The surface this binder covers is a long, mostly helical face of a DUF4145 domain-containing protein from Planctomycetaceae, where nonpolar and aromatic side chains lie among charged ones. The design is an 84-residue minibinder that lays two helices against it.

Target sequence: MEIANNILIAALDDMRGGYLVGMKELVEAEIFSDFMDQAEELYSKGYHPAAAVVAGCVLEDALRKLCEQQSKIELRDKPKLSWMNDRLKEHDIYNMLTHKKITANAELRNKAAHGEWEEFDKDDVKEMMSSINTFMQKHFG

Starting binder: MSSRRSRSSGSSSESLFERFENMREEYKEYKKEQAIEFQGRIIKRFFDDIIEDDDDDDEDKKKTKLQVLLILLLIFFVFYLRSQ

The two are predicted to dock like this:
């Protein structure tokens, strides 16, 4: 009567627990992808500074998430992007080339957010978004 | 929806179809909550930058930060409307 049912119910509960963990990771990736799509829409409509701000915010939140996954990194209350970038490179989550790309993308986001729009062009933002998409695929894809 | 409730005497059992539909609904609600939380973190970050900047910021820099915050709020509000 109950032993086979209990084994089946326990297996279904285990699958539900595994589904929930997989669901959270999948939703995280979908959220980043959805907002990168929004950045690409803004870019295509001629709003490349707004696209850079949105894409840079996705990158920053992705760095925060990577830091949270590392038990060796003690995340500050309000971590700066540069601090997180340094910690992730320091702990070999990615290499110096990636660190330099992120530093450049962070600078571009800051210029866009501060109205310094004469210091970059549409091609810079296109390269930034492509670089961020590649980074996201590697670490969240 | 725990299996322990399904095992208790005489209570109705949840079909596999119902469990599957409940998982789909949990997915949709979780995604909605996470999108709102993502937007909230961004808005809070820019709001904190406006409030917690030191006294050396000039009025033009403060205006630019406020304008960026308002643009982000508008973008997120439009995104919210389109997701309804």
């Amino acid at each position: 009567m109950e032993i086979a049912n209990n084994i089946l119910i326990a297996a279904l509960d285990d699958m539900r627990g595994g589904y929930l963990v997989g669901m959270k990771e999948l939703v995280e990736a979908e959220i980043f992808s959805d907002f990168m799509d929004q950045a690409e829409e803004l870019y295509s409509k001629g709003y490349h500074p707004a696209a850079a701000v949105v894409a840079g915010c996705v990158l920053e939140d992705a760095l925060r998430k990577l830091c949270e996954q590392q038990s060796k990194i003690e995340l500050r209350d309000k971590p700066k992007l540069s601090w997180m970038n340094d910690r992730l490179k320091e702990h070999d989550i990615y290499n110096m080339l990636t660190h330099k790309k992120i530093t450049a993308n962070a600078e571009l986001r800051n210029k866009a957010a501060h109205g310094e729009w004469e210091e970059f062009d549409k091609d810079d933002v296109k390269e930034m978004m492509s670089s961020i998409n590649t980074f996201m695929q590697k670490h969240f894809g | 929806m725990s299996s322990r409730r399904s095992r208790s005497s005489g209570s109705s059992s949840e079909s596999l179809f119902e469990r599957f539909e409940n998982m789909r609904e949990e997915y949709k609600e979780y995604k909605k909550e996470q999108a709102i939380e993502f937007q909230g973190r961004i808005i809070k970050r820019f709001f904190d930058d406006i409030i917690e900047d030191d006294d050396d910021d000039d009025e033009d820099k403060k205006k630019t930060k406020l304008q960026v915050l308002l643009i982000l709020l508008l973008i997120f509000f439009v995104f919210y409307l389109r997701s309804q």

Every structure and outcome here comes from prediction, with nothing measured in the lab. Each step mutates the parent, the best binder so far, and its mutations carry forward only if the variant beats that parent.

Do Arg41Glu, Arg45His and Leu72Glu leave predicted binding better or worse than the parent's?

Result: Far worse. In the parent, Arg41 and Arg45 on helix 1 form salt bridges with target Asp61 and Glu60, while Leu72 on helix 2 rests against target Val53. The variant cannot be placed reliably. Putting acids beside an aspartate and a valine is plausibly costly, though the mutations' effects cannot be separated.

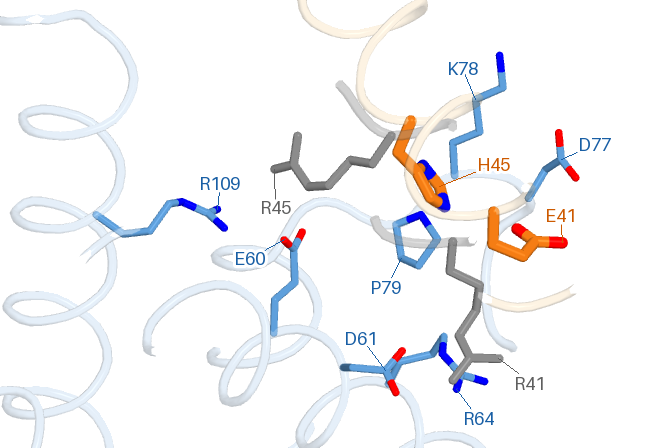
Arg41Glu and Arg45His overlaid on the parent's pose near target Glu60, Asp61 and Arg64, with old side chains gray, new ones orange and target residues blue. Here and below, any dashes link polar atoms that lie close in one sampled model; the description keeps to bonds found in a majority of the models.

Would a variant with Arg24Ser, Arg41Tyr and Phe79Leu lose grip on the target?

Result: Yes, its predicted grip loosens. The parent's Arg24 only grazes target Tyr19, and its Phe79 leans on target Gln38. No dependable arrangement emerges for the variant, but giving up the salt bridge from binder Arg41 is again a suspect.

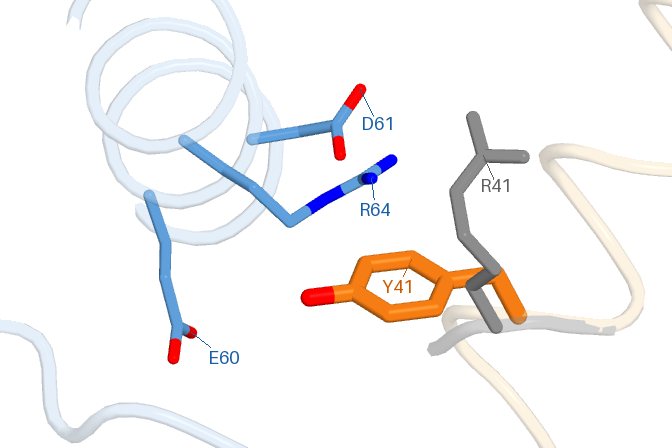
Arg41Tyr beside target Glu60, Asp61 and Arg64.

True or false: Gln67Lys makes this a weaker binder?

Result: False, it is predicted to be stronger, and it becomes the parent. Neither side chain at this helix 2 position keeps a consistent contact with the target, so the contacts do not explain the gain.

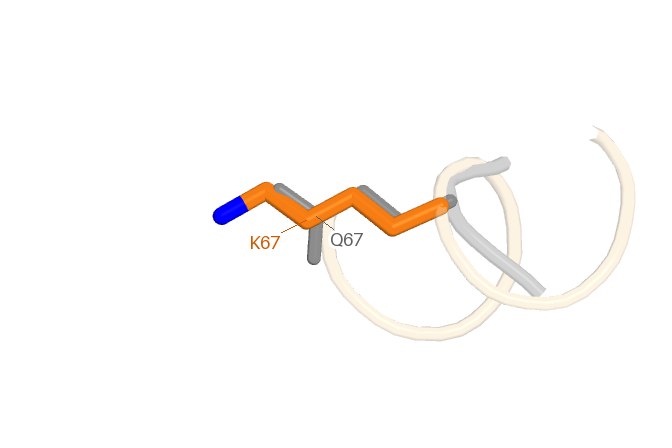
Gln67Lys, with no target residue near enough to draw.

Where does a variant with Ser3Phe, Arg45Phe and Val78Leu land relative to the parent?

Result: Below it in predicted binding. Binder position 45 trades its salt bridge with target Glu60 for packing against target Val53, Cys57, Arg109 and Ala113. The binder shifts, and its Phe46 leaves target Cys57. Binder positions 3 and 78 make no lasting contact before or after, but either could still contribute to the loss.

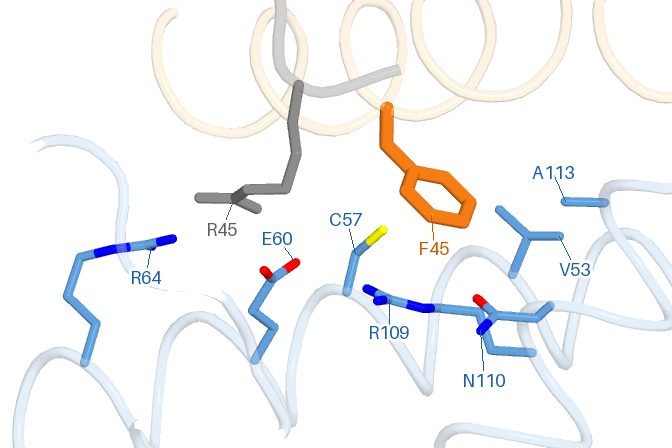
Arg45Phe among target Val53, Cys57, Glu60, Arg109 and Ala113.

Does combining Tyr30Leu, Arg45Phe and Thr64Lys affect binding?

Result: It seems to: predicted binding improves, and all three carry forward. Binder Leu30 keeps the tyrosine's contacts with target Met23, Lys24 and Val27, while Phe45 settles against target Cys57, Arg109 and Ala113. Binder Lys64 lies against target Gly115 and Trp117, on a loop the shorter threonine only brushed. The binder shifts, bringing its Ile50 onto target Ala113 and His114.

Arg45Phe appears in both a loss and a gain, so the accompanying mutations evidently matter.

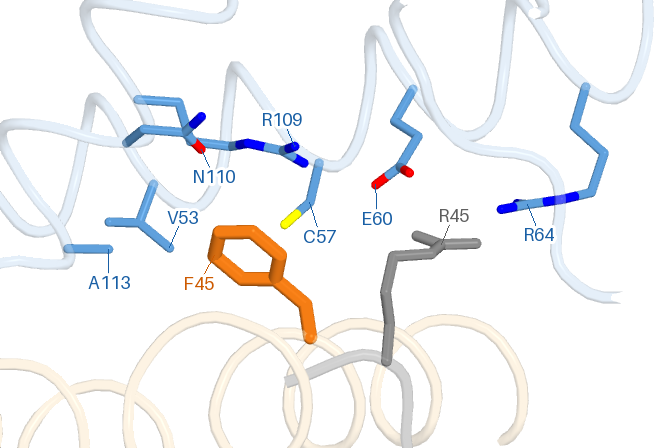
Arg45Phe with target Cys57, Glu60, Arg109 and Ala113.

Does the Val68Gln variant retain less affinity than the parent?

Result: Yes, it is predicted to retain less. On helix 2, Val68 nestles against target Ala50 and Trp117. Glutamine instead forms a hydrogen bond with the backbone of target Ala113, and binder Lys61 loses its salt bridge to target Glu116. Binder Lys67 picks up contacts with the target loop, but the new interactions apparently do not repay the old ones.

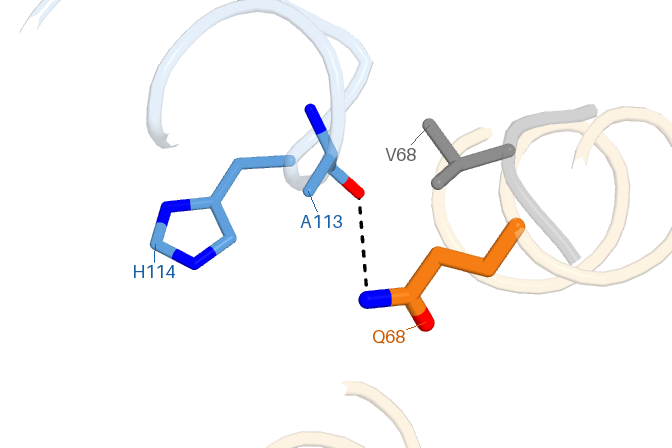
Val68Gln near target Ala113 and His114, with the parent overlaid on the new pose.

Do Glu14Trp, Lys61Leu and Lys64His make for better or worse binding?

Result: Far worse, by prediction. Binder position 14 has no regular partner either way. On helix 2, Leu61 cannot make the salt bridge to target Glu116, and His64 lets go of target Gly115 and Trp117. The binder moves, and its Ile50 and Lys65 lose their hold on target His114. Together, the replaced lysines may help fasten this end of the interface.

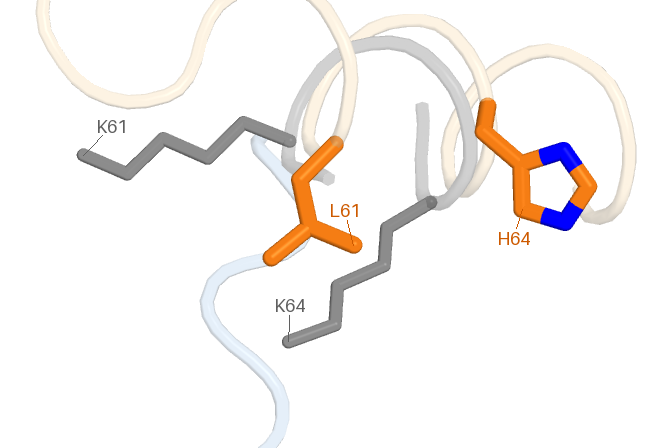
Lys64His and Lys61Leu, with the parent overlaid on the new pose and no target residue in drawing range.

Would Ser8Ala loosen the binder's grip?

Result: No, the expected grip stays about the same, so the parent stands. The residue sits in a loop near the binder's N-terminus, where neither side chain engages the target consistently.

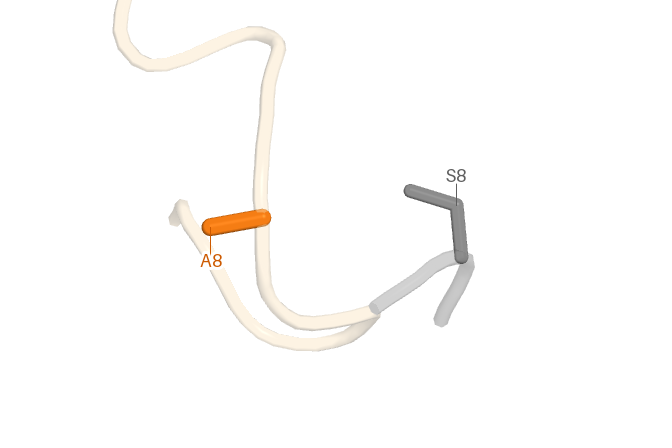
Ser8Ala, with the parent overlaid on the new pose and no target residue close enough to show.

True or false: Arg19Asn, Ile50His and Lys65Tyr together weaken the binder?

Result: True, it is predicted to be much weaker. On helix 1, Asn19 drops the salt bridge to target Asp13, and His50 keeps target His114 but loses Ala113. On helix 2, Tyr65 gives up the lysine's contact with target His114. Each mutation removes something, so none can take the blame alone.

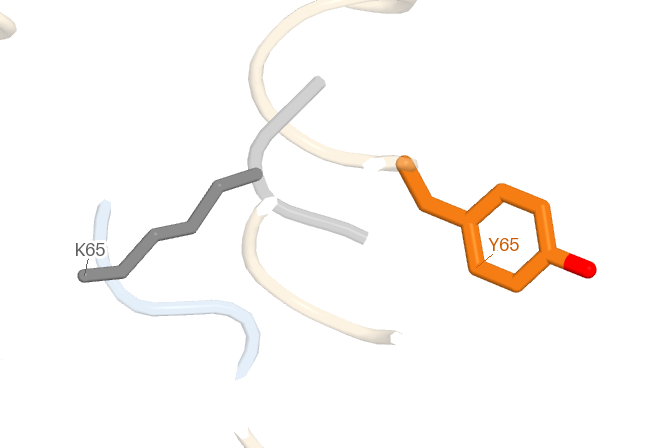
Lys65Tyr, with the parent overlaid on the new pose and no target residue near enough to draw.

Where does Arg41Trp land relative to the parent?

Result: Far below it in computed binding. Binder Arg41 pairs with target Asp61, despite the nearby positive charge of target Arg64. With tryptophan, no trustworthy complex emerges. This step isolates the position and fits the earlier variants carrying glutamate or tyrosine there, suggesting that a flexible, positive side chain is important.

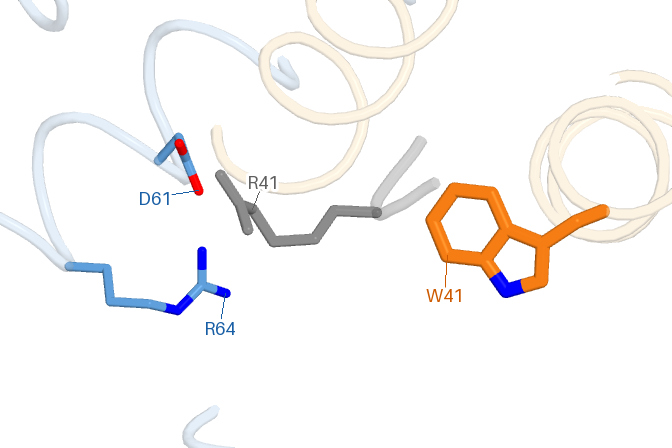
Arg41Trp overlaid on the parent's pose beside target Asp61 and Arg64.

Does Gln34His affect binding?

Result: It seems to: modelled binding weakens. Both side chains touch target Val27 from helix 1, so the contacts leave the drop unexplained.

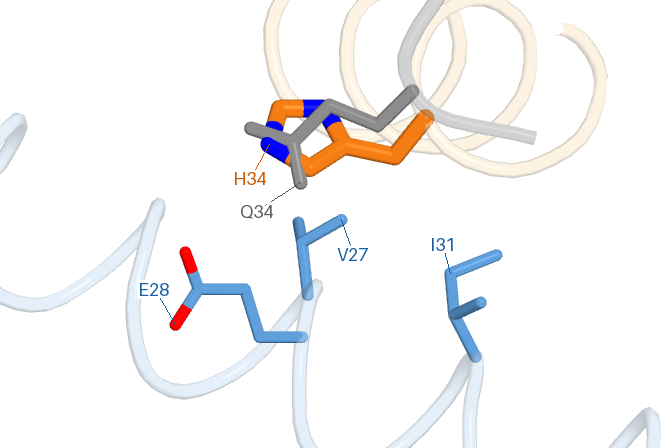
Gln34His next to target Val27, Glu28 and Ile31.

Does a variant with Leu16Val, Lys31Phe and Phe38Tyr retain less affinity than the parent?

Result: Yes, far less in the prediction. Along the parent's helix 1, Leu16 meets target Leu12, Lys31 forms salt bridges with target Glu30 and Asp34, and Phe38 sits against target Phe35, Cys57, Val58 and Asp61. The variant's placement is uncertain. Removing the acids' partner could hurt, as could pushing a hydroxyl into a largely nonpolar patch.

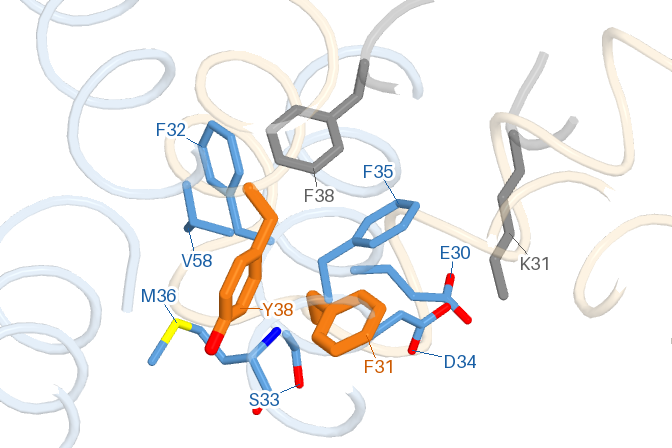
Phe38Tyr and Lys31Phe overlaid on the parent's pose near target Glu30, Asp34, Phe35 and Val58.

Does Met23Glu leave binding better or worse?

Result: Neither; predicted binding looks about equal, and methionine stays. Both side chains lie against target Tyr19 from helix 1, so glutamate's carbon stem may be enough for this contact.

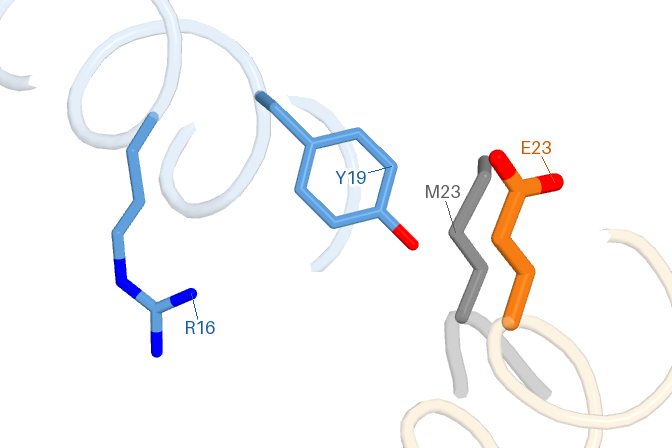
Met23Glu beside target Arg16 and Tyr19.

If the Phe38Leu variant were made, would it lose grip?

Result: No, its grip is expected to tighten, and it becomes the parent. Leucine keeps target Phe35 and Asp61 while releasing Cys57 and Val58. Elsewhere, binder Ile42 gains target Phe35 and binder Ile71 gains target Ala50, though some other helix 1 packing is lost. A smaller nonpolar side chain may let the helices seat better.

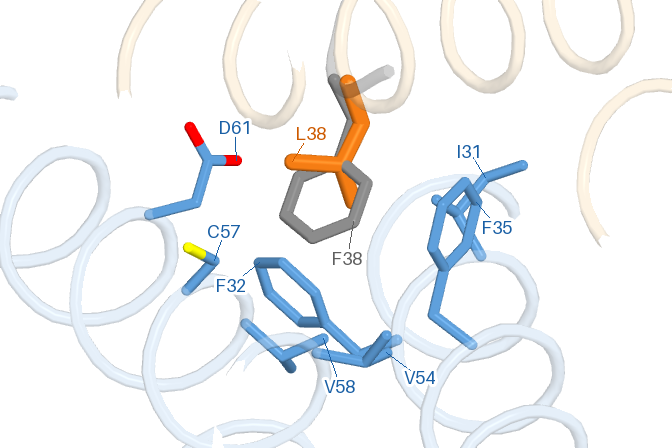
Phe38Leu among target Phe35, Cys57, Val58 and Asp61.

True or false: Leu66Gly, Val68Gln and Phe76Glu make a weaker binder?

Result: True, predicted binding falls steeply. All three lie on helix 2. Gln68 again swaps nonpolar packing for a hydrogen bond to the backbone of target Ala113, and Glu76 loses the aromatic contact with target Phe35. Binder position 66 has no stable partner in either form. The binder shifts, and any of the mutations could contribute.

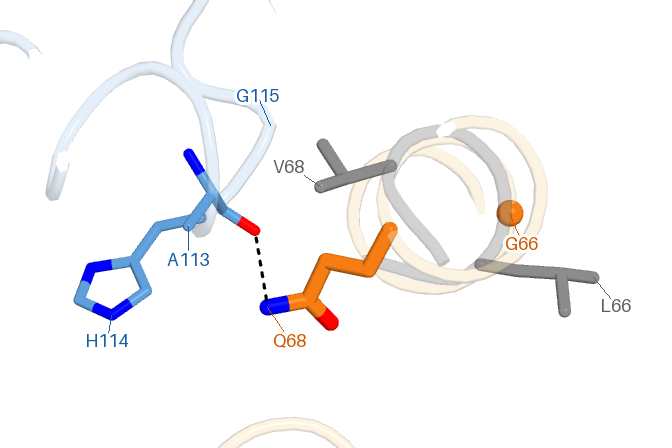
Val68Gln and Leu66Gly with target Ala113, His114 and Gly115, the parent overlaid on the new pose.

Where does Arg4Leu land relative to the parent?

Result: On par in predicted binding, so it is not kept. Neither side chain in this binder loop holds on to the target. Binder Asp60 comes near the like-charged target Glu118, at no apparent cost.

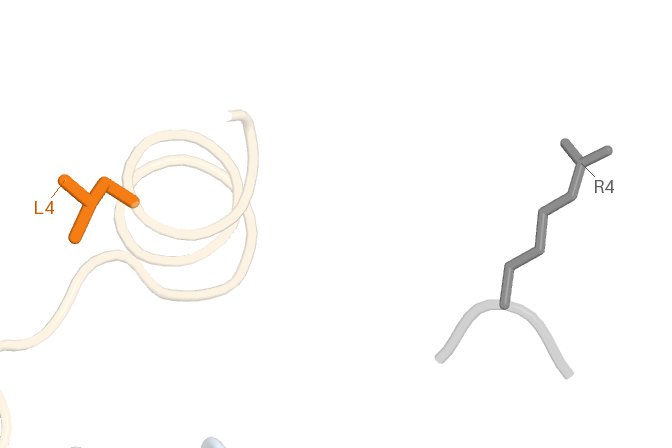
Arg4Leu, with the parent overlaid on the new pose and no target residue in drawing range.

Does Leu66Gly on its own affect binding?

Result: It seems to: computed binding weakens greatly. Neither residue makes a persistent target contact, yet the binder shifts and its Ile50 leaves target Ala113 and His114. Glycine favors helices poorly, so it may destabilize helix 2 or remove support within the binder. That could also explain much of the loss in the earlier combination containing it.

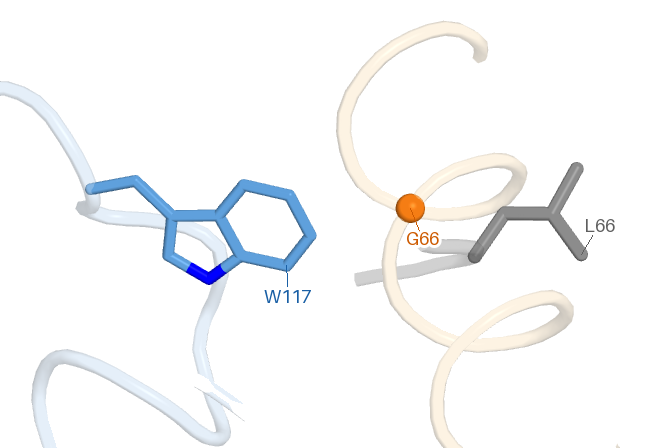
Leu66Gly with target Trp117, the parent overlaid on the new pose.

The best design overall comes from the Phe38Leu step and also carries Tyr30Leu, Arg45Phe, Thr64Lys and Gln67Lys. It is predicted to bind far better than the starting design, with a confidently modelled interface.

Final binder: MSSRRSRSSGSSSESLFERFENMREEYKELKKEQAIELQGRIIKFFFDDIIEDDDDDDEDKKKKKLKVLLILLLIFFVFYLRSQ

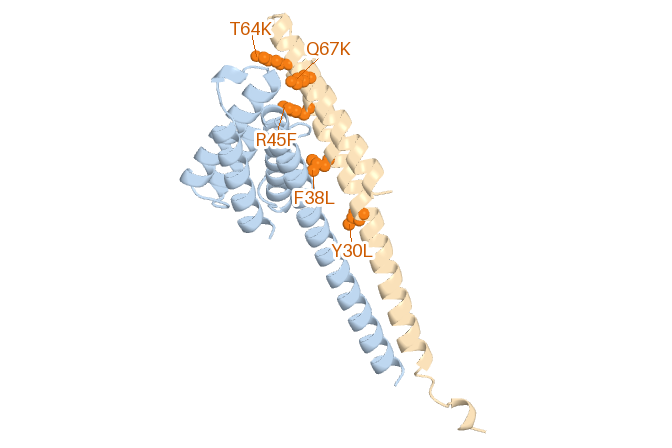
The final complex, with the target pale blue, the binder pale orange and side chains that differ from the start as orange spheres.

On helix 1, the predictions favor arginine at binder position 41, facing target Asp61, leucine over phenylalanine at 38, against target Phe35, and glutamine over histidine at 34. Combined mutations give less direct support for binder Lys31 beside target Glu30 and Asp34, and for nonpolar side chains at binder positions 45 and 50, against target Cys57 and Ala113 respectively.

On helix 2, they favor a small nonpolar residue at 68, against target Ala50 and Trp117, and lysine at 67, for reasons the contacts do not reveal. Binder lysines at 61, 64 and 65 line the target loop from His114 to Trp117, and binder Phe76 meets target Phe35, though these are tested only in combinations.

The changes to avoid, as predicted, are acidic or aromatic replacements for binder Arg41, polar or charged residues at the nonpolar binder positions 68, 72 and 76, and glycine at 66, where the helix itself seems to need the support.